Antibody recognition of a RovC-like DNA-binding domain

An aspartate on a helix of the target, the T6SS transcription factor RovC-like DNA binding domain-containing protein, meets the starting antibody Fv through both charge and shape, pairing with an arginine while lying against a tyrosine. Neighboring helices and an acidic loop near the target's N-terminus make up most of the remaining site. All structures and binding outcomes here are computationally predicted, not measured.

Target sequence: MPAELELDPDVDDQAPDGPDVTPYDEAHFVTYLRLLDAKADGAHWTEVARIVLHRDPDREEARTRRCFESHMVRAQWMTKRGYRRLLEQSVEQARRPRS

Starting Fv: VH: QVQLVQSGAEVKKPGASVKVSCKASGYTFLYSEIHWVRQAPGQGLEWMGRIYAFIGNTKYAPRLQDRVTMTRDTSTSTVYMELSSLRSEDTAVYYCARLSLIRKGYWGQGTTVTVSS VL: DVVMTQSPLSLPVTLGQPASISCKSSQSLVRGSGYSYLNWFQQRPGQSPRRLIYEASKRDSGVPDRFSGSGSGTDFTLKISRVEAEDVGVYYCMQNKYSPLTFGQGTRLEIK

Co-folded model of the target and the binder:
Amino acid sequence: MPAELELDPDVDDQAPDGPDVTPYDEAHFVTYLRLLDAKADGAHWTEVARIVLHRDPDREEARTRRCFESHMVRAQWMTKRGYRRLLEQSVEQARRPRS
Amino acid sequence: QVQLVQSGAEVKKPGASVKVSCKASGYTFLYSEIHWVRQAPGQGLEWMGRIYAFIGNTKYAPRLQDRVTMTRDTSTSTVYMELSSLRSEDTAVYYCARLSLIRKGYWGQGTTVTVSS
Amino acid sequence: DVVMTQSPLSLPVTLGQPASISCKSSQSLVRGSGYSYLNWFQQRPGQSPRRLIYEASKRDSGVPDRFSGSGSGTDFTLKISRVEAEDVGVYYCMQNKYSPLTFGQGTRLEIK
């Protein structure tokens, strides 16, 4: 039977950094949006890491910062790449200028 | 200042549809998730669903998923909630809300929808 | 769906006295040893809801310190140390760990 859908899955120490969208990225798209939303609202990275990524910056600051930074970079890449893939799947639409 | 401003009150007959708008301002709309919550007279709060503004994907409460549709227009920073096949029990105040894990939540002023013969 | 059960549903309180509202979830709302996905909302008569407490115990900005939240796992409590006239309204707990998001039934606080 399917389990209740968790809104906030566990994260790895490092986000993917390759050129393709991975299953990890698909499972963490909401995590990426929450990182970007929190950054846009000016939240401090340590608060974001603790609550969105569930990492303790007070205990393992360097590891937590790398986790945060890799996921933030990936979030920015994903929102651009993911948007482009959605446009590519809409093959019948007129071509649009890239932004 | 973050604001969520909703469209005005609606009176509908059973079987009709209603579409409520929620215009966001004062923050980065594209990264947000907007929730819809309704409240029948004298009743509690019921979560209806949410939409992520970036690509417009949605999740709906299972009780409503056959009748509810949420969309957004990124050029106007507006989300829409449409409820079809209206019944008298759909009479409620409908709220849009920006709900966050750790950031202050913001609620629209509410839109009264009355379904009557 | 995670069922959120509040008690009491009606809470008459004398001004200046404490009030306590219980919320129980049908599933644990705690991740690991840390984050609790439990929120408290206040809805004054005729107004939109506003969040009072997030992460079970943290007050939102602008919320008076007479409001406090506690609890873990499946059992949570909202306390008002000294009830004031402006506290009249309905209080809801809500969980945001699982989809769909679910609210308790609400507790109507009244001044007697």
């Amino acid at each position: 039977m399917p389990a209740e859908l968790e809104l906030d899955p566990d994260v790895d120490d490092q986000a993917p950094d390759g050129p393709d969208v991975t299953p990890y990225d698909e499972a963490h798209f909401v995590t990426y949006l929450r990182l970007l939303d929190a950054k846009a609202d000016g939240a401090h990275w340590t608060e974001v890491a603790r609550i969105v990524l569930h990492r303790d910056p007070d205990r393992e600051e360097a590891r937590t910062r790398r986790c945060f930074e890799s996921h933030m970079v990936r979030a920015q890449w994903m929102t651009k790449r993911g948007y482009r893939r959605l446009l590519e799947q809409s093959v019948e639409q007129a071509r649009r200028p890239r932004s | 200042q973050v604001q969520l401003v909703q469209s005005g009150a609606e009176v509908k007959k059973p079987g009709a549809s209603v579409k409520v708008s929620c215009k966001a301002s004062g923050y980065t709309f594209l990264y947000s998730e907007i929730h819809w919550v309704r409240q029948a007279p004298g009743q509690g709060l019921e979560w209806m669903g949410r939409i992520y503004a970036f690509i417009g994907n949605t999740k709906y409460a299972p009780r409503l998923q056959d009748r509810v549709t949420m969309t957004r227009d990124t050029s106007t920073s507006t989300v829409y909630m449409e409820l079809s096949s209206l019944r008298s029990e759909d009479t409620a105040v409908y709220y849009c809300a920006r709900l966050s894990l750790i950031r202050k939540g913001y609620w629209g002023q509410g839109t009264t929808v009355t379904v009557s013969s | 769906d995670v069922v959120m059960t509040q008690s009491p549903l009606s809470l008459p309180v004398t001004l200046g006295q404490p009030a306590s509202i219980s919320c129980k979830s049908s599933q644990s709302l705690v991740r690991g040893s840390g984050y609790s996905y439990l929120n408290w909302f206040q809805q004054r008569p005729g107004q939109s809801p506003r969040r009072l407490i997030y992460e079970a115990s943290k007050r939102d900005s602008g919320v008076p310190d007479r409001f406090s939240g506690s609890g873990s796992g499946t059992d949570f409590t909202l306390k008002i140390s000294r009830v004031e006239a402006e506290d009249v309204g309905v209080y809801y707990c809500m969980q945001n760990k699982y989809s769909p998001l679910t609210f308790g039934q609400g507790t109507r606080l009244e001044i007697k």

Numbering runs sequentially along each chain. Antibody residues are marked VH or VL, and unmarked residues, such as that aspartate, D37, belong to the target. Each mutant is built on and compared with the current lead, initially the starting Fv.

VH Y27F, in CDR-H1, together with VH R103P, in CDR-H3, is favored by the calculation. VH residue 27 only grazes D41, with or without its hydroxyl. The arginine brushes D41 and A43, while the proline makes no persistent contact in this model. The contacts do not explain the gain, and neither mutation can be credited alone. Both pass into the current lead.

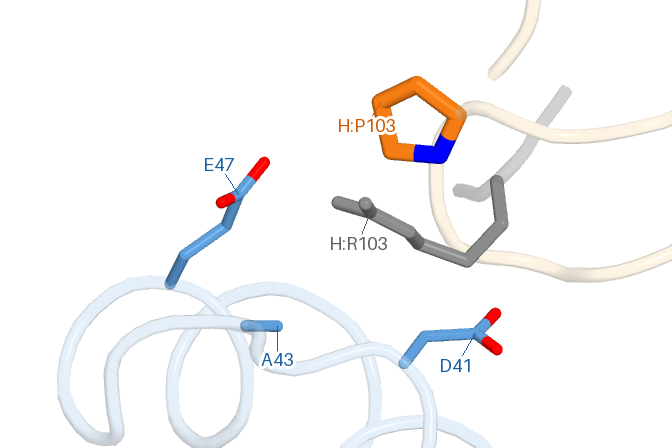
VH R103P near target D41, A43 and E47, with the old side chain in gray, the new in orange and target residues in blue. The close-ups each come from a single predicted structure, whose polar contacts are dashed; a bond that most other predictions lack is treated as absent in the text.

VL Y37D leaves computed binding about level. The CDR-L1 tyrosine rests against D8 and hydrogen-bonds to it, whereas the short aspartate has no lasting partner. VL R31 also loses its bonds to D8 and D10, but new hydrogen bonds, from VH Y52 to R34 and between the backbones of VL S33 and H54, may compensate. As with any tie, the current lead stays.

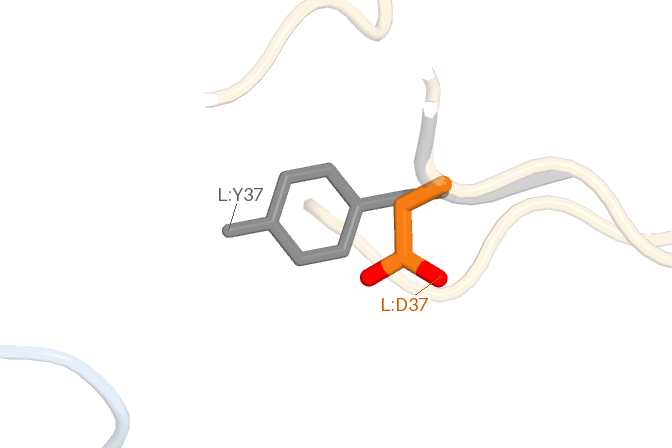
VL Y37D, with the old antibody superimposed on the new pose.

With VH Y31A, computed binding goes down sharply. This CDR-H1 tyrosine lies across L36, D37 and A40, and alanine reaches only L36. The lost coverage of the helix probably outweighs the polar contacts that VL gains with E47 and R50.

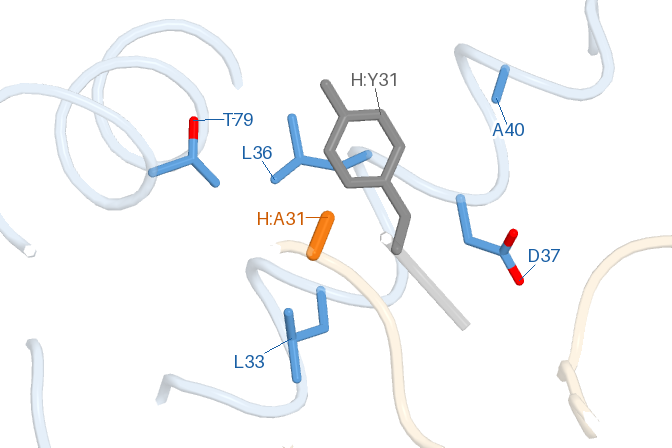
VH Y31A beside target L33, L36, D37, A40 and T79.

VH Y31K is strongly disfavored by the calculation. Lysine might seem a natural partner for D37, but it lacks the broad ring that covers L36, D37 and A40. The mutant cannot be placed reliably on the target, so any structural explanation is tentative.

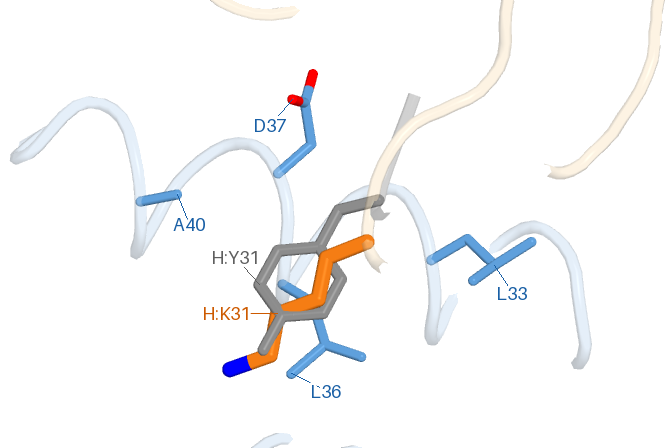
VH Y31K with target L33, L36, D37 and A40.

Combining VH T28Q and VH R98I sends computed binding down. In CDR-H1, glutamine settles against A40, which threonine only skims. In CDR-H3, isoleucine gives up the arginine's salt bridges to D37 and D41, although VH K104 takes over those partners. The lysine may be an imperfect substitute, but this mutant cannot separate the two mutations.

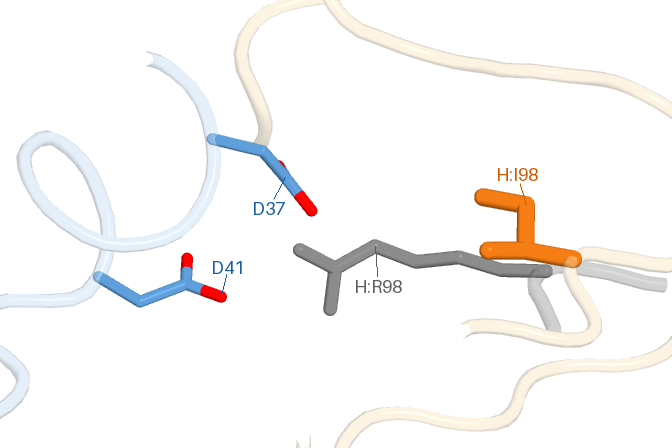
VH R98I facing target D37 and D41.

VL K97V makes no appreciable difference to computed binding. This CDR-L3 position hydrogen-bonds to L7, backbone to backbone, and valine keeps that bond while adding one to E6. Since the main chain makes the contact, the lysine's charge is probably dispensable.

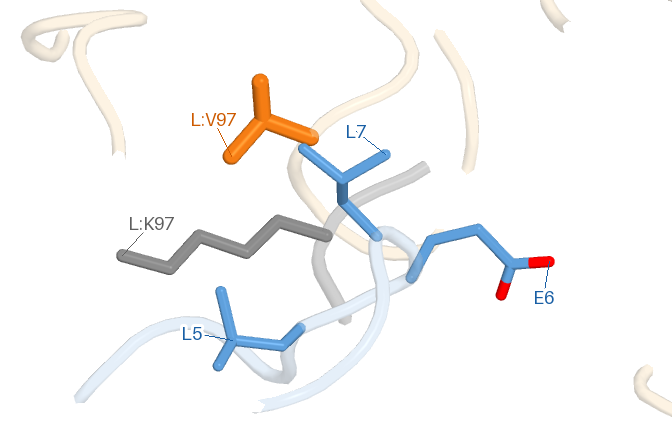
VL K97V alongside target L5, E6 and L7.

In the VL R31S mutant, computed binding goes down. The CDR-L1 arginine forms a salt bridge with D10, hydrogen-bonds to the backbone of D8 and leans on H54. Serine keeps none of this, presumably because it lacks both the reach and the charge to engage the acidic loop.

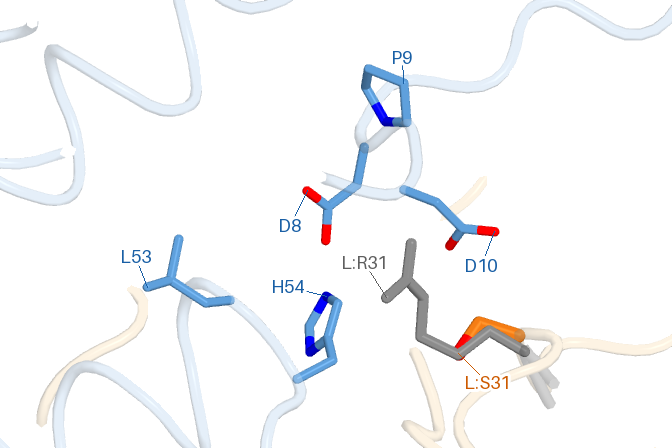
VL R31S among target D8, P9, D10, L53 and H54.

VH Y31I is disfavored by the calculation, though less severely than alanine or lysine. Isoleucine retains L36 and D37 but loses A40. The antibody also shifts, parting VH F54 from F29 and T79, and VH I55 from Y83. Branched aliphatic bulk seems to replace a flat ring only in part.

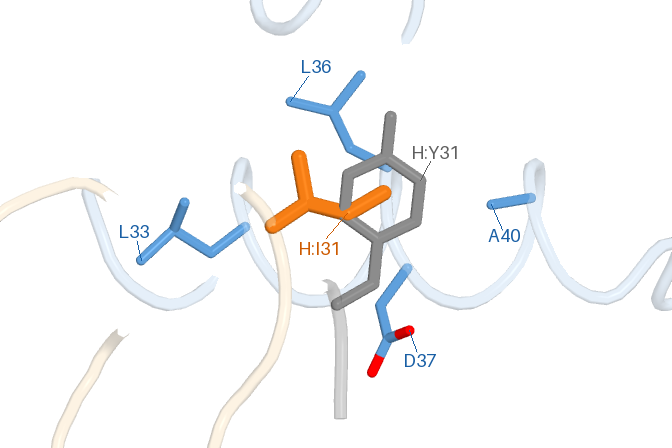
VH Y31I next to target L33, L36, D37 and A40.

VL Y35R lowers computed binding. The CDR-L1 tyrosine sits against I51 and H54. Arginine keeps I51, gains a salt bridge to D8 and hydrogen-bonds to the backbone of R50 and I51. However, the H54 contact goes, as does the backbone bond between VL K97 and target L7. The new polar bonds may not repay these losses and the cost of stripping water from a charge.

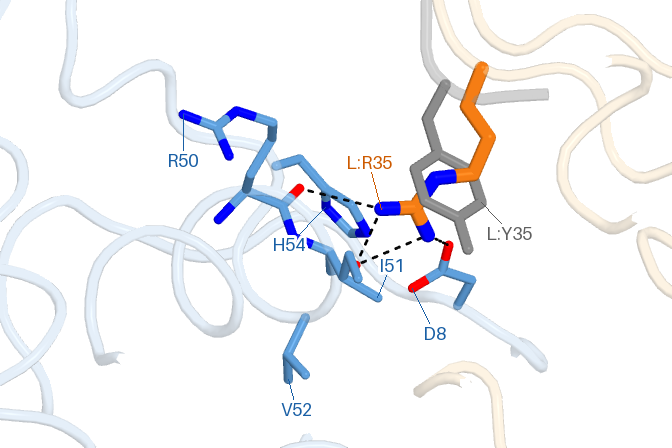
VL Y35R with target D8, R50, I51, V52 and H54.

Together, VH Y31F and VL Y98F make little difference to computed binding. The VH ring still covers L36 and D37, though no longer A40, and the VL ring, in CDR-L3, stays against E6. Neither hydroxyl appears important, unless opposing effects cancel.

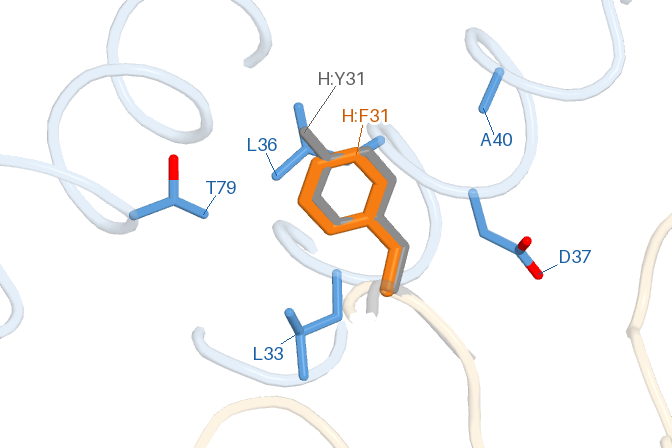
VH Y31F beside target L33, L36, D37, A40 and T79.

VH R98S is disfavored by the calculation. The salt bridges to D37 and D41 disappear, and serine finds nothing in their place. Here the arginine is changed alone, which supports the inference that these carboxylates, a helical turn apart, suit a long cationic partner.

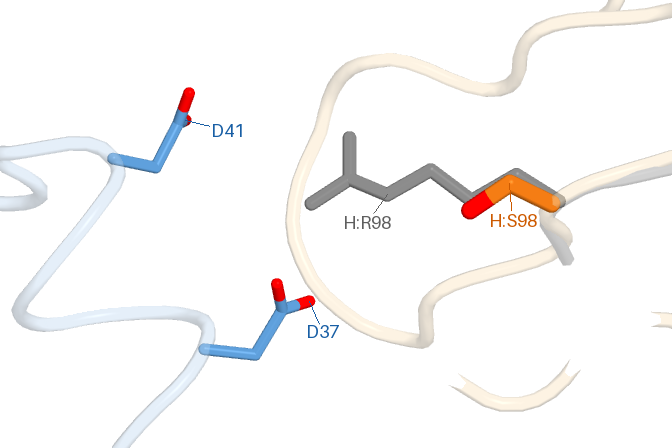
VH R98S opposite target D37 and D41.

With VH S100R, computed binding goes up. The CDR-H3 serine hardly reaches D37, whereas arginine forms salt bridges with D37 and D41. Extra positive charge at this acidic patch is a plausible cause, although VL E55 also gains a salt bridge to R50, and VL Y35 loses touch with H54. This mutant becomes the current lead.

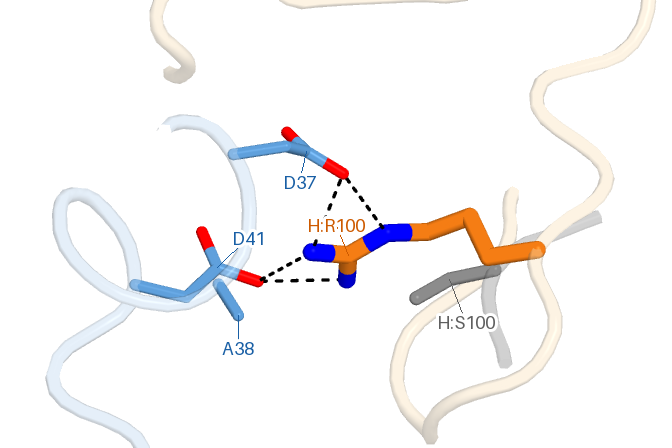
VH S100R near target D37, A38 and D41.

VH A53P is neither favored nor disfavored by the calculation. This CDR-H2 position has no stable contact with the target as alanine or as proline, and the loop seems to tolerate the more rigid residue. Some VL contacts around E4 rearrange, and the mutation is not kept.

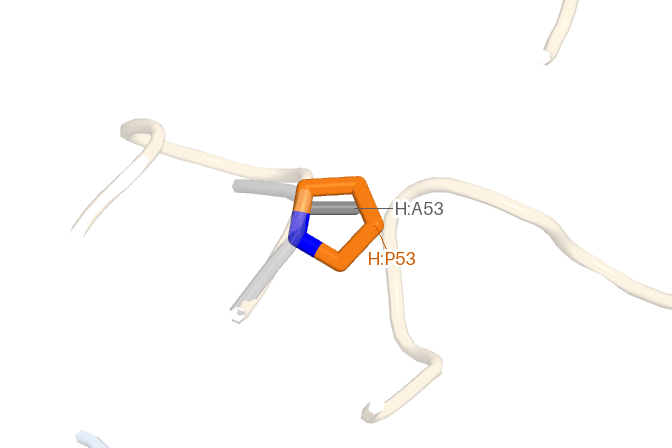
VH A53P in close-up.

With VL Y98F alone, computed binding holds steady. Phenylalanine lies along E4 and E6 just as tyrosine does, suggesting that the ring suffices for this contact.

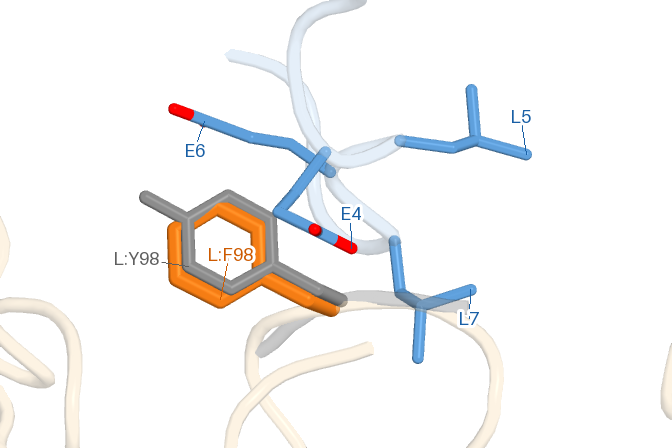
VL Y98F alongside target E4, L5, E6 and L7.

VH Y31F on its own leaves computed binding essentially unchanged. Both rings cover L36 and D37. Set beside alanine, lysine and isoleucine, this result points to aromatic shape as the useful feature, with little role for the hydroxyl. The current lead keeps its tyrosine.

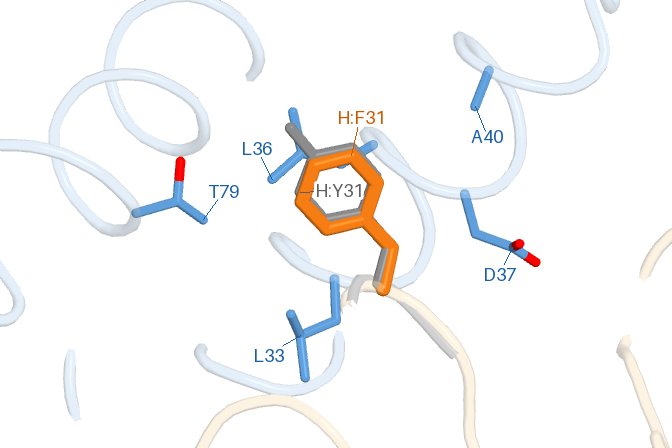
VH Y31F with target L33, L36, D37, A40 and T79.

VH L101S is favored by the calculation and joins the current lead. The CDR-H3 leucine touches R34 and I51, while serine only brushes D37 and D41. VH K59 gains a salt bridge to E4, but VH R100 loses its bridges to D37 and D41 and approaches the like-charged R34, and VH E33 nears the like-charged E6. A smaller residue may let the loop settle differently, but the contacts do not account for the improvement.

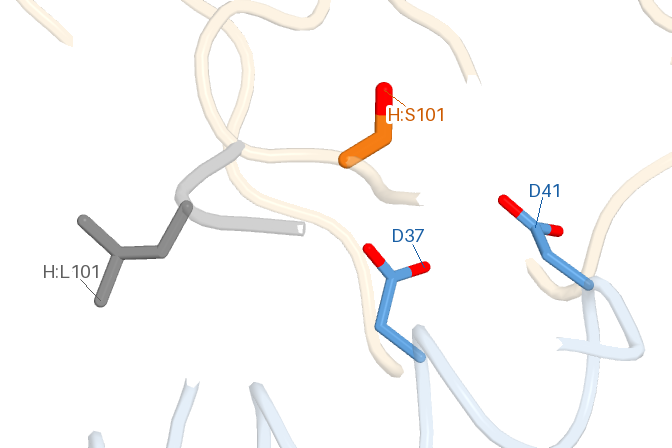
VH L101S near target D37 and D41, with the old antibody superimposed on the new pose.

The best design of the series carries VH Y27F, VH S100R, VH L101S and VH R103P. The calculation strongly favors it over the start and models its interface with confidence.

Final Fv: VH: QVQLVQSGAEVKKPGASVKVSCKASGFTFLYSEIHWVRQAPGQGLEWMGRIYAFIGNTKYAPRLQDRVTMTRDTSTSTVYMELSSLRSEDTAVYYCARLRSIPKGYWGQGTTVTVSS VL: DVVMTQSPLSLPVTLGQPASISCKSSQSLVRGSGYSYLNWFQQRPGQSPRRLIYEASKRDSGVPDRFSGSGSGTDFTLKISRVEAEDVGVYYCMQNKYSPLTFGQGTRLEIK

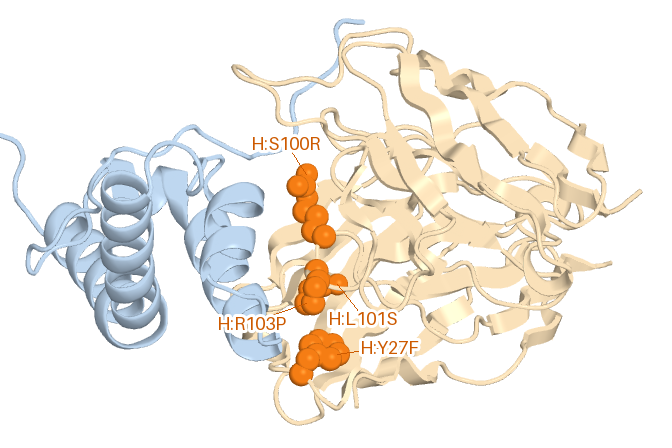
The final complex, with the target in pale blue, the antibody in pale orange and side chains that differ from the start as orange spheres.

On the target's helical face, the predictions favor an aromatic ring at VH 31 over L36 and D37, and arginine at VH 98 paired with D37 and D41. They also favor arginine at VH 100 followed by serine at VH 101, although that arginine's salt bridges do not survive the combination. VH F27 and VH P103 are supported only as a pair. In the final model, VH F54, VH I55 and VH I102 add hydrophobic contacts that no mutant tests.

Around the acidic loop, the predictions favor arginine at VL 31 reaching D8 and D10, and tyrosine at VL 35 against I51 and H54. CDR-L3, which pairs with the target's backbone, tolerates the side-chain changes tried. The changes to avoid, by these calculations, are removing the ring at VH 31, shortening the arginine at VH 98 or VL 31, and trading the ring at VH 31 or VL 35 for a positive charge merely because a carboxylate lies nearby.